# A nanobody interface on an Inovirus Gp2 family protein

The target is an Inovirus Gp2 family protein from Enterobacterales; the sequence shown may be one domain of it.

Target sequence: MKLNMNHGLLNKYHLNRFEEVIQRMLKDTSRVMAFRLDLRLPDGELDIDKDSAVITRFFASLRAQIKAHERNNRKRGIRVYPCNLQYLWVREFGLEKNKKHYHLLILVNKDAYYSPGDISGKLDTKKGVLTLMAIKAWLRALKLSDESYRSLVYLPSAYYHINKQQGFNSQAYRDLIYHTSYMAKLATKSSEDGERNFGCSQK

Starting nanobody, numbered sequentially along the chain: QVQLVESGGGLVRTGGSLRLSCAASGSDPNIDEVKWYRQAPGLQREWIATIAFPGFTKYASSVEGRFTGSRENEETVYLYLNNLEPEDTAVYYCEVRLRRSFETYWGQGTQVTVSS

Structure prediction before any mutation:
Amino acid sequence: MKLNMNHGLLNKYHLNRFEEVIQRMLKDTSRVMAFRLDLRLPDGELDIDKDSAVITRFFASLRAQIKAHERNNRKRGIRVYPCNLQYLWVREFGLEKNKKHYHLLILVNKDAYYSPGDISGKLDTKKGVLTLMAIKAWLRALKLSDESYRSLVYLPSAYYHINKQQGFNSQAYRDLIYHTSYMAKLATKSSEDGERNFGCSQK
Amino acid sequence: QVQLVESGGGLVRTGGSLRLSCAASGSDPNIDEVKWYRQAPGLQREWIATIAFPGFTKYASSVEGRFTGSRENEETVYLYLNNLEPEDTAVYYCEVRLRRSFETYWGQGTQVTVSS
């Protein structure tokens, strides 16, 4: 298994925490879709720059939208596969403006969401497109109503399909672990404002 | 400051091969993903390939099977062009997104010319 080259004790602690999330997901879910999101703040010096709860509100909103979509599908007689949402995040500060931003890894049941979906579509959560829900969740977390701010959410092109049966031997799993090793390295940077630089979903 | 350098273009005969390079330099220039485009004279710019960290690749149908992208390291991505045809003649561009920046950067373009 190839890991990012940082071997410090703090880095190993973050790696263990992230591996627990992935292991928990694979224990409960035979087919997993994993993808990255990057979340940033709007330009300017704003009160929200100091808001330590934005990431918590983001995941609360995302989970609420997923639950609402599942409920609506049940009412319509559409088969519902549980999402089994798991996630991890790290916070980093941008070089030029020293603004915080978040790198996320999101894992869901592949039977519920085969891919992140098209990030360019109309912000209509009734369609059940995961990236559109994420955009709305971030705008709500930032208390922004203007949809022009949707560009604060970036969807990297890569996503992963991981099958429990193939386990640690798949290239997709090795790629995911390599990526999470890099994220764990980012989390080791000191927190100048006393806020956490990492987090993950609860058991 | 980030600089993006494309290289590897040139003149080649039909059936030939070239390796294009897209390299980022500057402060912390880790590449998150590269999208390759090409533009033939008089035509619109066409997406042809995406290479993303750590190993994701995707290709347009017009080049799939002939073009292969690879990530060399965190600063450099290659696009191997094989079995080139005159219709592949174009200026090839890379669009790079860096891991620590939400902005994208474009290269200057590199000319590929395929002769009969």
């Amino acid at each position: 298994m190839k890991l990012n080259m940082n071997h410090g004790l703090l880095n190993k602690y973050h790696l263990n925490r992230f591996e627990e999330v992935i292991q928990r997901m694979l224990k409960d879910t035979s087919r997993v879709m994993a993808f990255r999101l990057d979340l940033r703040l709007p330009d300017g010096e704003l009160d929200i720059d100091k808001d330590s709860a934005v990431i918590t509100r983001f995941f609360a909103s995302l989970r609420a939208q997923i639950k609402a979509h599942e409920r609506n599908n049940r009412k319509r007689g559409i088969r519902v596969y549980p999402c089994n949402l798991q996630y991890l995040w790290v916070r980093e500060f941008g070089l030029e403006k020293n603004k915080k931003h978040y790198h996320l890894l999101i894992l869901v049941n592949k039977d519920a969401y085969y891919s992140p979906g098209d990030i360019s579509g109309k912000l209509d959560t009734k369609k059940g497109v995961l990236t559109l829900m994420a955009i709305k969740a971030w705008l709500r977390a930032l208390k922004l109503s203007d949809e022009s701010y949707r560009s604060l959410v970036y969807l990297p092109s890569a996503y992963y399909h991981i099958n429990k049966q193939q386990g640690f031997n798949s290239q997709a799993y090795r790629d995911l672990i390599y990526h999470t090793s890099y994220m764990a390295k980012l989390a080791t940077k000191s927190s100048e404002d006393g806020e956490r630089n990492f987090g993950c979903s609860q058991k | 400051q980030v600089q993006l350098v494309e290289s590897g273009g040139g003149l080649v005969r039909t059936g030939g091969s070239l390796r294009l390079s897209c390299a980022a330099s500057g402060s912390d220039p880790n590449i998150d993903e590269v999208k390759w485009y090409r533009q033939a004279p008089g035509l619109q710019r066409e997406w042809i390939a995406t290479i993303a960290f750590p190993g994701f690749t995707k290709y347009a149908s017009s080049v799939e099977g002939r073009f292969t992208g690879s990530r060399e390291n965190e600063e450099t991505v290659y696009l191997y062009l094989n079995n080139l045809e005159p219709e592949d003649t174009a200026v090839y561009y890379c669009e790079v997104r860096l891991r620590r920046s939400f902005e994208t950067y474009w290269g200057q373009g590199t000319q590929v010319t395929v002769s009969s």

All structures here are models, and whether a change strengthens, weakens or preserves binding is likewise judged by computation, not measured.

## The CDR1 loop and position 99

The first variant changes two CDR1 residues of the starting nanobody, D28N + D32Y. For this variant, the predicted strength of binding shrinks. D28N removes a negative charge while keeping a polar side chain; D32Y replaces a small acid with a large aromatic ring. The model settles on no reliable placement of the binder before or after the change, so no contact can be credited or blamed. The starting nanobody remains the parent.

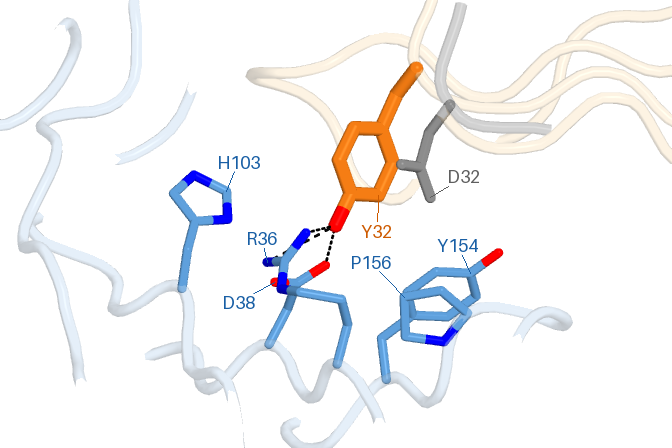
Close-up of D32Y, with the old side chain in gray, the new one in orange and target residues, among them R36, D38 and Y154, in blue. Throughout, dashed lines are the polar contacts of just the one model drawn; some don't hold up in repeat predictions, and the text doesn't count them.

The next variant, D32Y + E33R, again works within CDR1. Entry for D32Y + E33R: relative to the parent, predicted binding deteriorates. Here D32 gives up its charge for an aromatic ring, and the neighbouring E33 has its charge reversed from negative to positive. The binder's placement stays uncertain in both models, so the contacts cannot explain the loss or divide it between the two substitutions. The parent is unchanged.

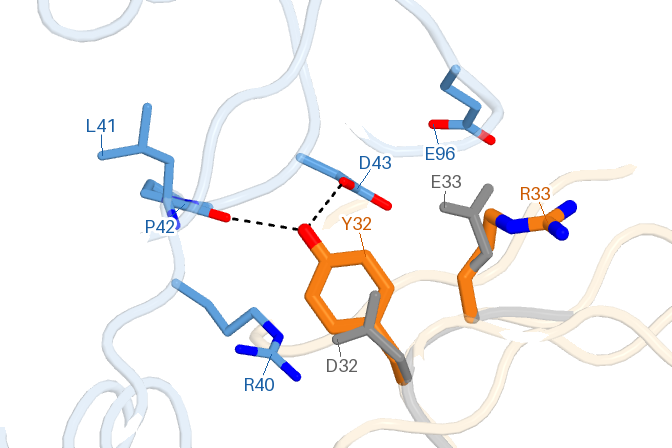
Close-up of D32Y and E33R, the old binder laid onto the new pose, with target residues including R40, D43 and E96.

E33R + R99S pairs the same charge reversal in CDR1 with a substitution in CDR3, where a long, positive arginine becomes a short, neutral serine. The complex formed by the target and the binder bearing E33R + R99S is predicted to be looser than with the parent. Once more neither model offers a dependable interface, and the cause stays open. E33R is common to this variant and the previous one, but neither tests it alone. The starting nanobody is still the parent.

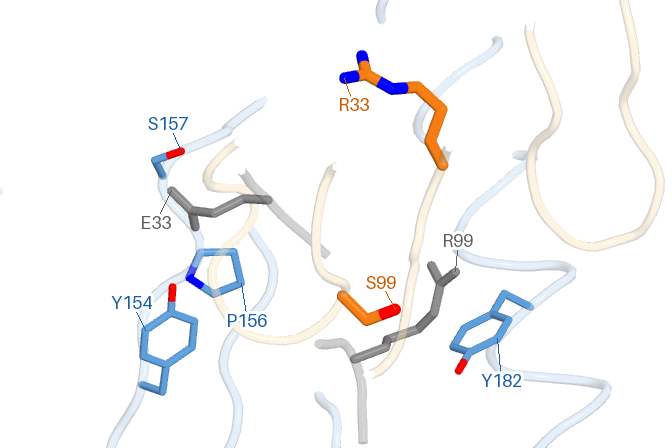
Close-up of R99S and E33R, with target residues Y154, P156, S157 and Y182.

## Position 56 in CDR2

F56W exchanges one aromatic residue for a larger one in CDR2. Computed for F56W: tighter binding to the target. The parent gives no trustworthy contacts for F56, but in the new model W56 lies against S157 and A158 in a target loop, and its side chain hydrogen-bonds to the backbone of Y159. A plausible reason is that tryptophan combines a broad nonpolar surface with a polar N–H group, which phenylalanine lacks. This single substitution is carried forward, and W56 belongs to the new parent.

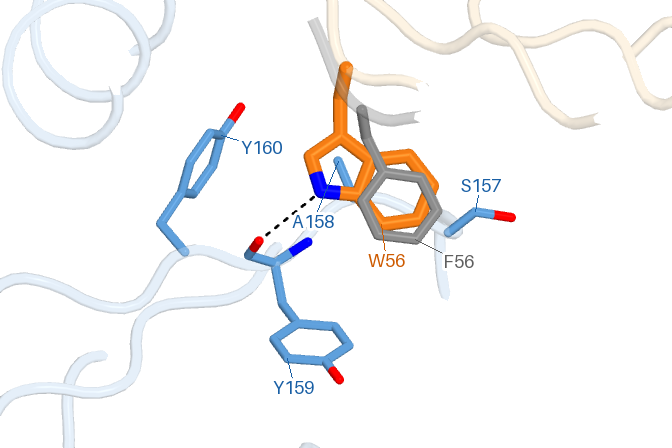
Close-up of F56W, with target residues S157, A158, Y159 and Y160.

## The middle of CDR3

R99F + F102Y changes two CDR3 residues in the W56 parent. Honestly, the R99F + F102Y variant looks like an improvement in the predictions. R99 had a salt bridge with the target's E92 and a hydrogen bond to Y182, but its positive charge also sat near K189. F99 instead packs against R36, H103, H179, Y182, M183 and L186. At position 102, the ring keeps its contacts with R40 and H101 but loses those with D38 and L39. The gain may come from trading a charged chain near a like charge for an aromatic one among several rings, though the two substitutions are not separated. Both are carried forward.

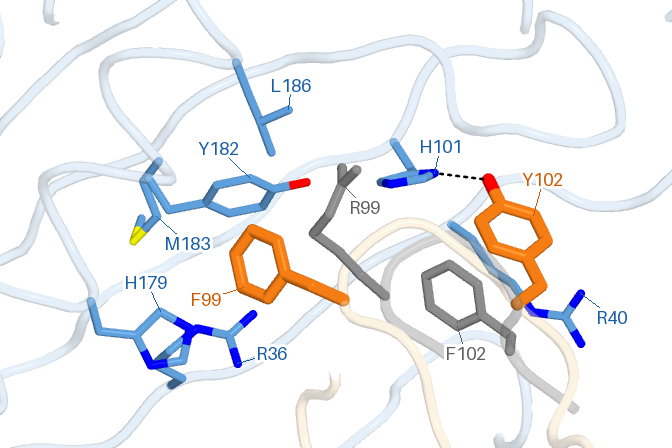
Close-up of F102Y and R99F, with target residues including R36, R40, H101, H179 and Y182.

F99L + Y102F revisits the same pair. What F99L + Y102F produces, where the target is concerned, is weaker predicted binding. F99 touched a wide group of target residues; L99 retains only Y182. F102 still packs on R40 and H101, as Y102 did. The backbone hydrogen bond between the binder's R100 and the target's L95 also disappears. Leucine has no aromatic ring to set against H179 and Y182, which may account for part of the loss, but the pair was changed together. The parent keeps F99 and Y102.

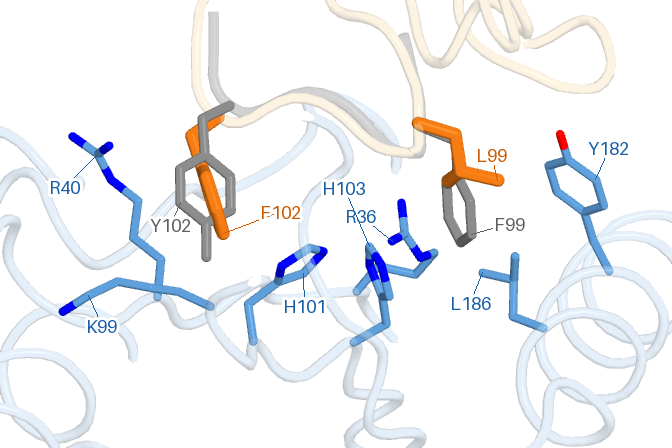
Close-up of Y102F and F99L, with target residues including R36, R40, H103, Y182 and L186.

R97N + F99L + Y105L spreads three substitutions along CDR3. For this variant, the predicted strength of binding shrinks greatly. R97 formed a salt bridge with the target's D38 and packed on Y154; N97 keeps only the Y154 contact. L99 is again reduced to Y182, and L105 loses the hydrogen bond that Y105 made to E96. A new hydrogen bond from the binder's D32 to Y154 does not make up the difference. The simplest inference is that too many polar and aromatic contacts vanish at once, with no way to apportion the damage. The parent stands.

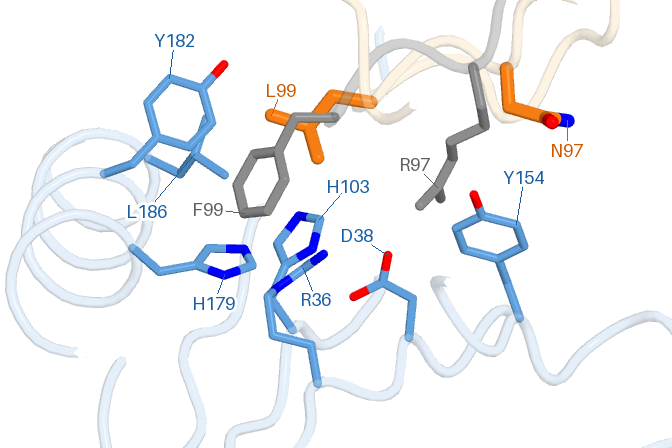
Close-up of F99L and R97N, with target residues including R36, D38, Y154, H179 and Y182.

## The three loops together

N30V + G55N + Y102F places one substitution in each CDR. Entry for N30V + G55N + Y102F: relative to the parent, predicted binding improves. V30 keeps N30's packing on Y182 but gives up a hydrogen bond to H7. N55 gains a hydrogen bond to D175, where G55 had no steady contact. F102 extends from R40 and H101 to D38, L39 and Y154 as well. Wider nonpolar contact at 102 may help, but no variant isolates it from the other two changes. All three substitutions enter the parent.

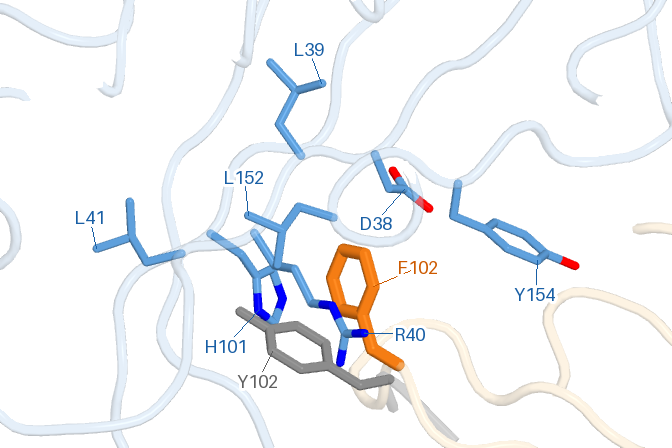
Close-up of Y102F, with target residues including D38, L39, R40, H101 and Y154.

R97L + S101N returns to CDR3. The complex formed by the target and the binder bearing R97L + S101N is predicted to be much looser than with the parent. L97 still packs on Y154 but cannot form R97's salt bridge with D38. N101 has no steady contact, whereas S101 hydrogen-bonded to E96. The backbone link between R100 and L95 is lost too. Leaving the acid D38 beside a nonpolar chain is a likely cost, although the share due to S101N is unknown. Neither substitution is kept.

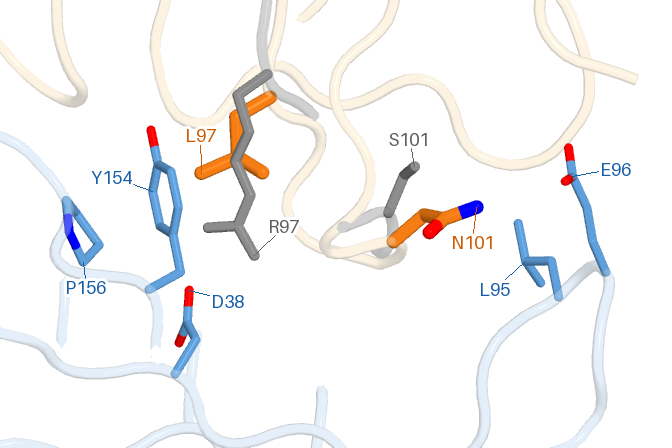
Close-up of R97L and S101N, with target residues D38, L95, E96, Y154 and P156.

F99Y + S101Y introduces two tyrosines into CDR3. Computed for F99Y + S101Y: tighter binding to the target. Y99 packs on R36 and Y182 and hydrogen-bonds to H179, where F99 packed on H179 and Y182. Y101 exchanges S101's hydrogen bond with E96 for packing on L95 and E96. Elsewhere, the binder's E33 now packs on P156 and S157. Tyrosine's larger surface at 101 is a reasonable explanation for some of the gain, though this variant alone cannot separate the two positions. Both tyrosines are carried forward.

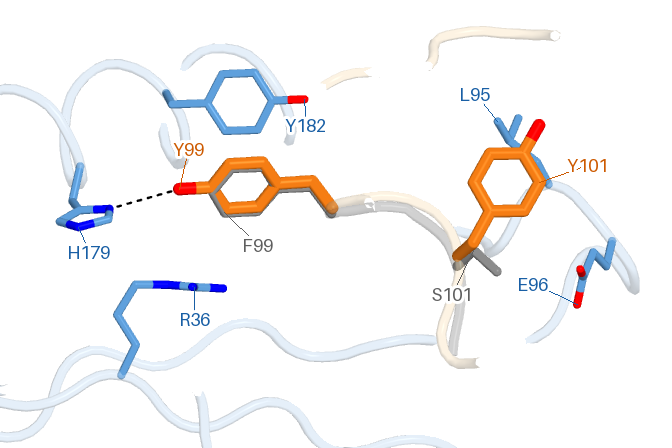
Close-up of F99Y and S101Y, with target residues R36, L95, E96, H179 and Y182.

Y99F + Y101F + Y105G removes three tyrosine hydroxyls, and at 105 the whole side chain. Honestly, the Y99F + Y101F + Y105G variant looks like a step backward in the predictions. F99 packs on R36, H103, Y182 and L186 but no longer hydrogen-bonds to H179. F101 shifts from L95 and E96 to G94 and L95, and G105 loses Y105's hydrogen bond to E96. E33 also loses its packing on P156 and S157. Reduced polar contact around E96 may contribute, but the set is not resolved here. The parent retains all three tyrosines.

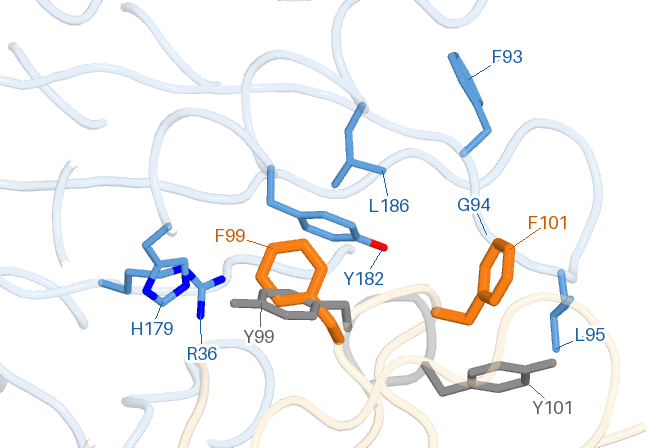
Close-up of Y99F and Y101F, with target residues including R36, G94, L95, H179 and Y182.

Y99F alone tests one member of that set. What Y99F produces, where the target is concerned, is roughly unaltered predicted binding. The hydrogen bond to H179 goes, yet F99 still packs on H179 and Y182, which suggests that the aromatic ring matters more than the hydroxyl. The result also clarifies two earlier ones. This variant differs from the previous parent only by S101Y, so most of the predicted gain from F99Y + S101Y appears to travel with Y101. Likewise, the loss in the triple variant probably lies with Y101F, Y105G or both. Y99 stays in the parent.

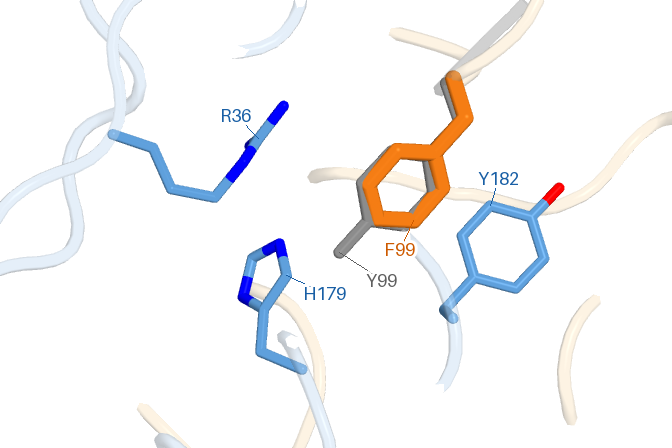
Close-up of Y99F, with target residues R36, H179 and Y182.

## CDR2 against the helical face, and position 97

F53L shortens an aromatic side chain in CDR2. For the F53L variant, the predicted strength of binding persists, more or less. F53 packs on the helical residue Y178, and its backbone hydrogen-bonds to H179. L53 loses the packing but keeps the backbone bond, which does not depend on having an aromatic side chain. The ring at 53 therefore seems to add little. The parent keeps F53.

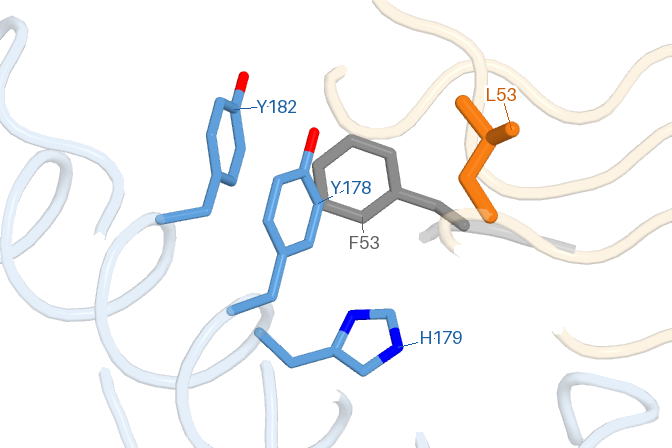
Close-up of F53L, with target residues Y178, H179 and Y182.

R97Y replaces a positive CDR3 side chain with a neutral aromatic one. Entry for R97Y: relative to the parent, predicted binding persists about unchanged. The salt bridge with D38 becomes a hydrogen bond, and Y97 packs on both D38 and Y154. R100 loses its hydrogen bond to the backbone of F93, while the binder's E103 gains a salt bridge with the target's K97. Tyrosine's polar hydroxyl probably gives D38 an adequate partner without a full charge. R97 remains in the parent.

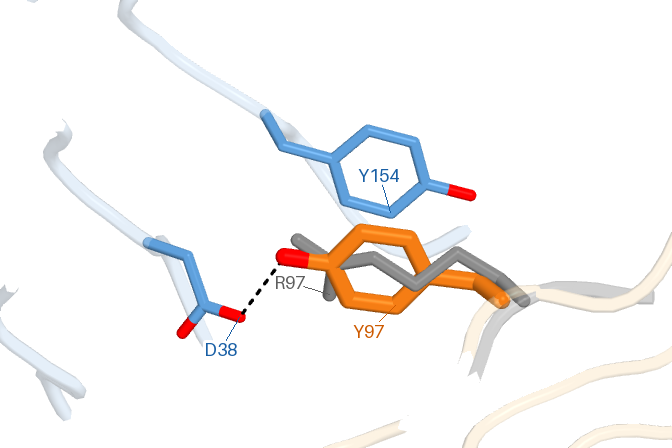
Close-up of R97Y, with target residues D38 and Y154.

T50Y + P54E changes two CDR2 positions. The complex formed by the target and the binder bearing T50Y + P54E is predicted to be looser than with the parent. Y50 packs on S157, which T50 only grazed. P54, however, packed on D175, Y178 and H179, and E54 has no steady contact at all. The backbone bond from F53 to H179 is also missing. A negative side chain is poorly suited to a site near the acid D175, a plausible part of the loss, though T50Y is not tested separately. The parent keeps T50 and P54.

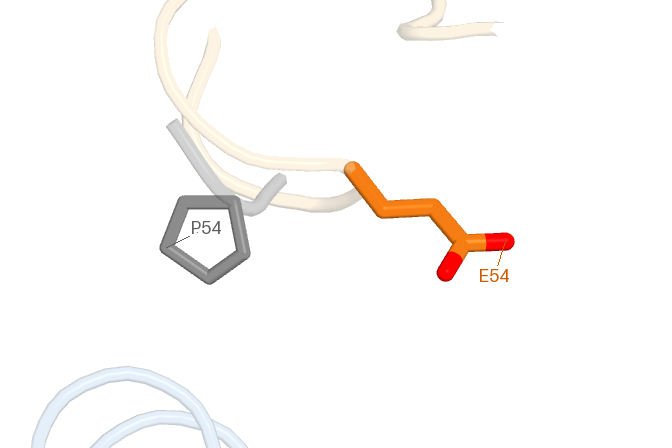
Close-up of P54E, the old binder laid onto the new pose, with no target residue close enough to be drawn.

V30I + R97H combines a slightly larger aliphatic residue in CDR1 with another replacement at 97. Computed for V30I + R97H: essentially unaltered binding to the target. I30 packs on Y182 just as V30 does. H97 keeps the contact with Y154 but shows none with D38, so the salt bridge is lost at little predicted cost. The contacts do not fully explain this tolerance; histidine's polar, aromatic character may help. Neither substitution is adopted.

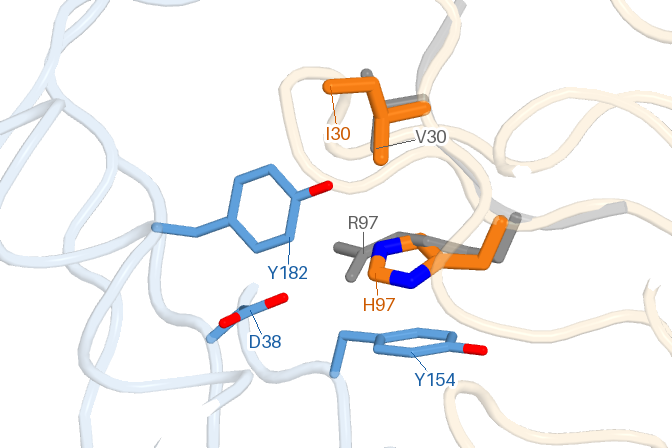
Close-up of R97H and V30I, with target residues D38, Y154 and Y182.

V30I + Y99A + Y101K alters CDR1 and two CDR3 tyrosines. Honestly, the V30I + Y99A + Y101K variant looks like a long step backward in the predictions. A99 touches only Y182, losing R36 and the hydrogen bond to H179. K101 gains a salt bridge with E96 but gives up packing on L95. The salt bridge between the binder's D32 and R36 disappears as well. Losing two aromatic rings is the likeliest common cause, with the individual shares unresolved. The parent is retained.

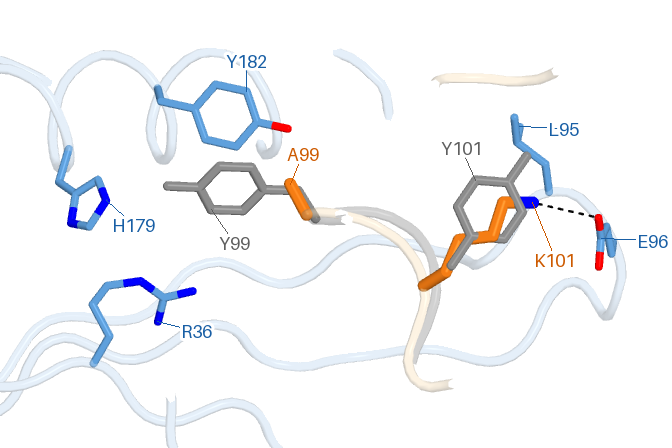
Close-up of Y99A and Y101K, with target residues R36, L95, E96, H179 and Y182.

R97L isolates a nonpolar side chain at 97. What R97L produces, where the target is concerned, is far weaker predicted binding. L97 still packs on Y154 but offers D38 nothing polar, and E33 loses its packing on P156 and S157. Tyrosine and histidine are tolerated here, so the salt bridge itself is not essential; the inference is that this site disfavors a purely aliphatic chain beside an acid. R97 stays.

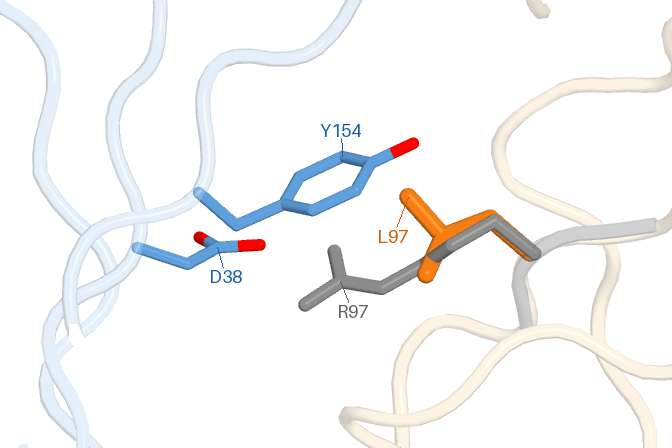
Close-up of R97L, with target residues D38 and Y154.

The best design overall is the parent established by F99Y + S101Y, which also carries V30, N55, W56 and F102. It is predicted to bind far better than the starting nanobody, and its modelled interface is well defined.

Final nanobody: QVQLVESGGGLVRTGGSLRLSCAASGSDPVIDEVKWYRQAPGLQREWIATIAFPNWTKYASSVEGRFTGSRENEETVYLYLNNLEPEDTAVYYCEVRLYRYFETYWGQGTQVTVSS

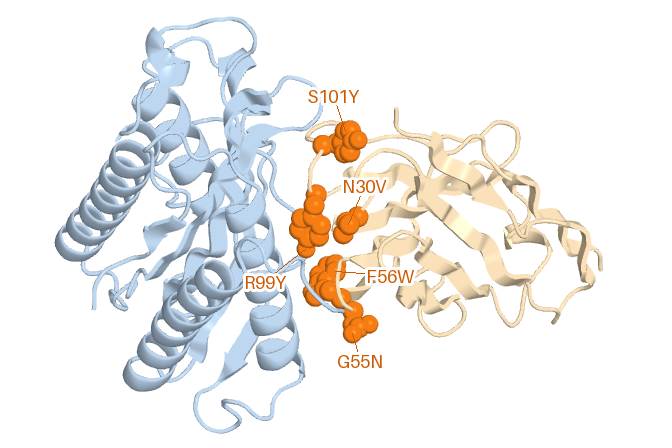
The whole final complex, target in pale blue and binder in pale orange, with the side chains that differ from the start shown as orange spheres.

## What this target wants from a binder

The predictions favor a CDR3 rich in aromatic residues, supported by polar partners for the target's charges. Position 99 wants a ring against H179 and Y182: tyrosine and phenylalanine serve about equally, while the variants with leucine or alanine fare worse, always alongside other changes. Position 101 favors tyrosine over serine, packing on L95 and E96. Position 102 accepts phenylalanine or tyrosine in the improved designs, and their ranking is unsettled.

Position 97 needs a side chain that suits D38 and Y154. Arginine, tyrosine and, beside V30I, histidine all hold, but leucine should be avoided. Y105 is best kept for its hydrogen bond to E96, though its replacements were never tested alone.

In CDR2, tryptophan at 56 is the clearest single gain, reaching the loop at S157 to Y159. P54 is worth keeping near D175, where glutamate looks unsuitable; position 53 tolerates leucine. In CDR1, a small aliphatic residue at 30 suits Y182. D32 and E33 are prudent to retain: in the final model D32 pairs with R36, and E33 hydrogen-bonds to Y154 and S157, while the combinations that replace them are predicted to weaken binding.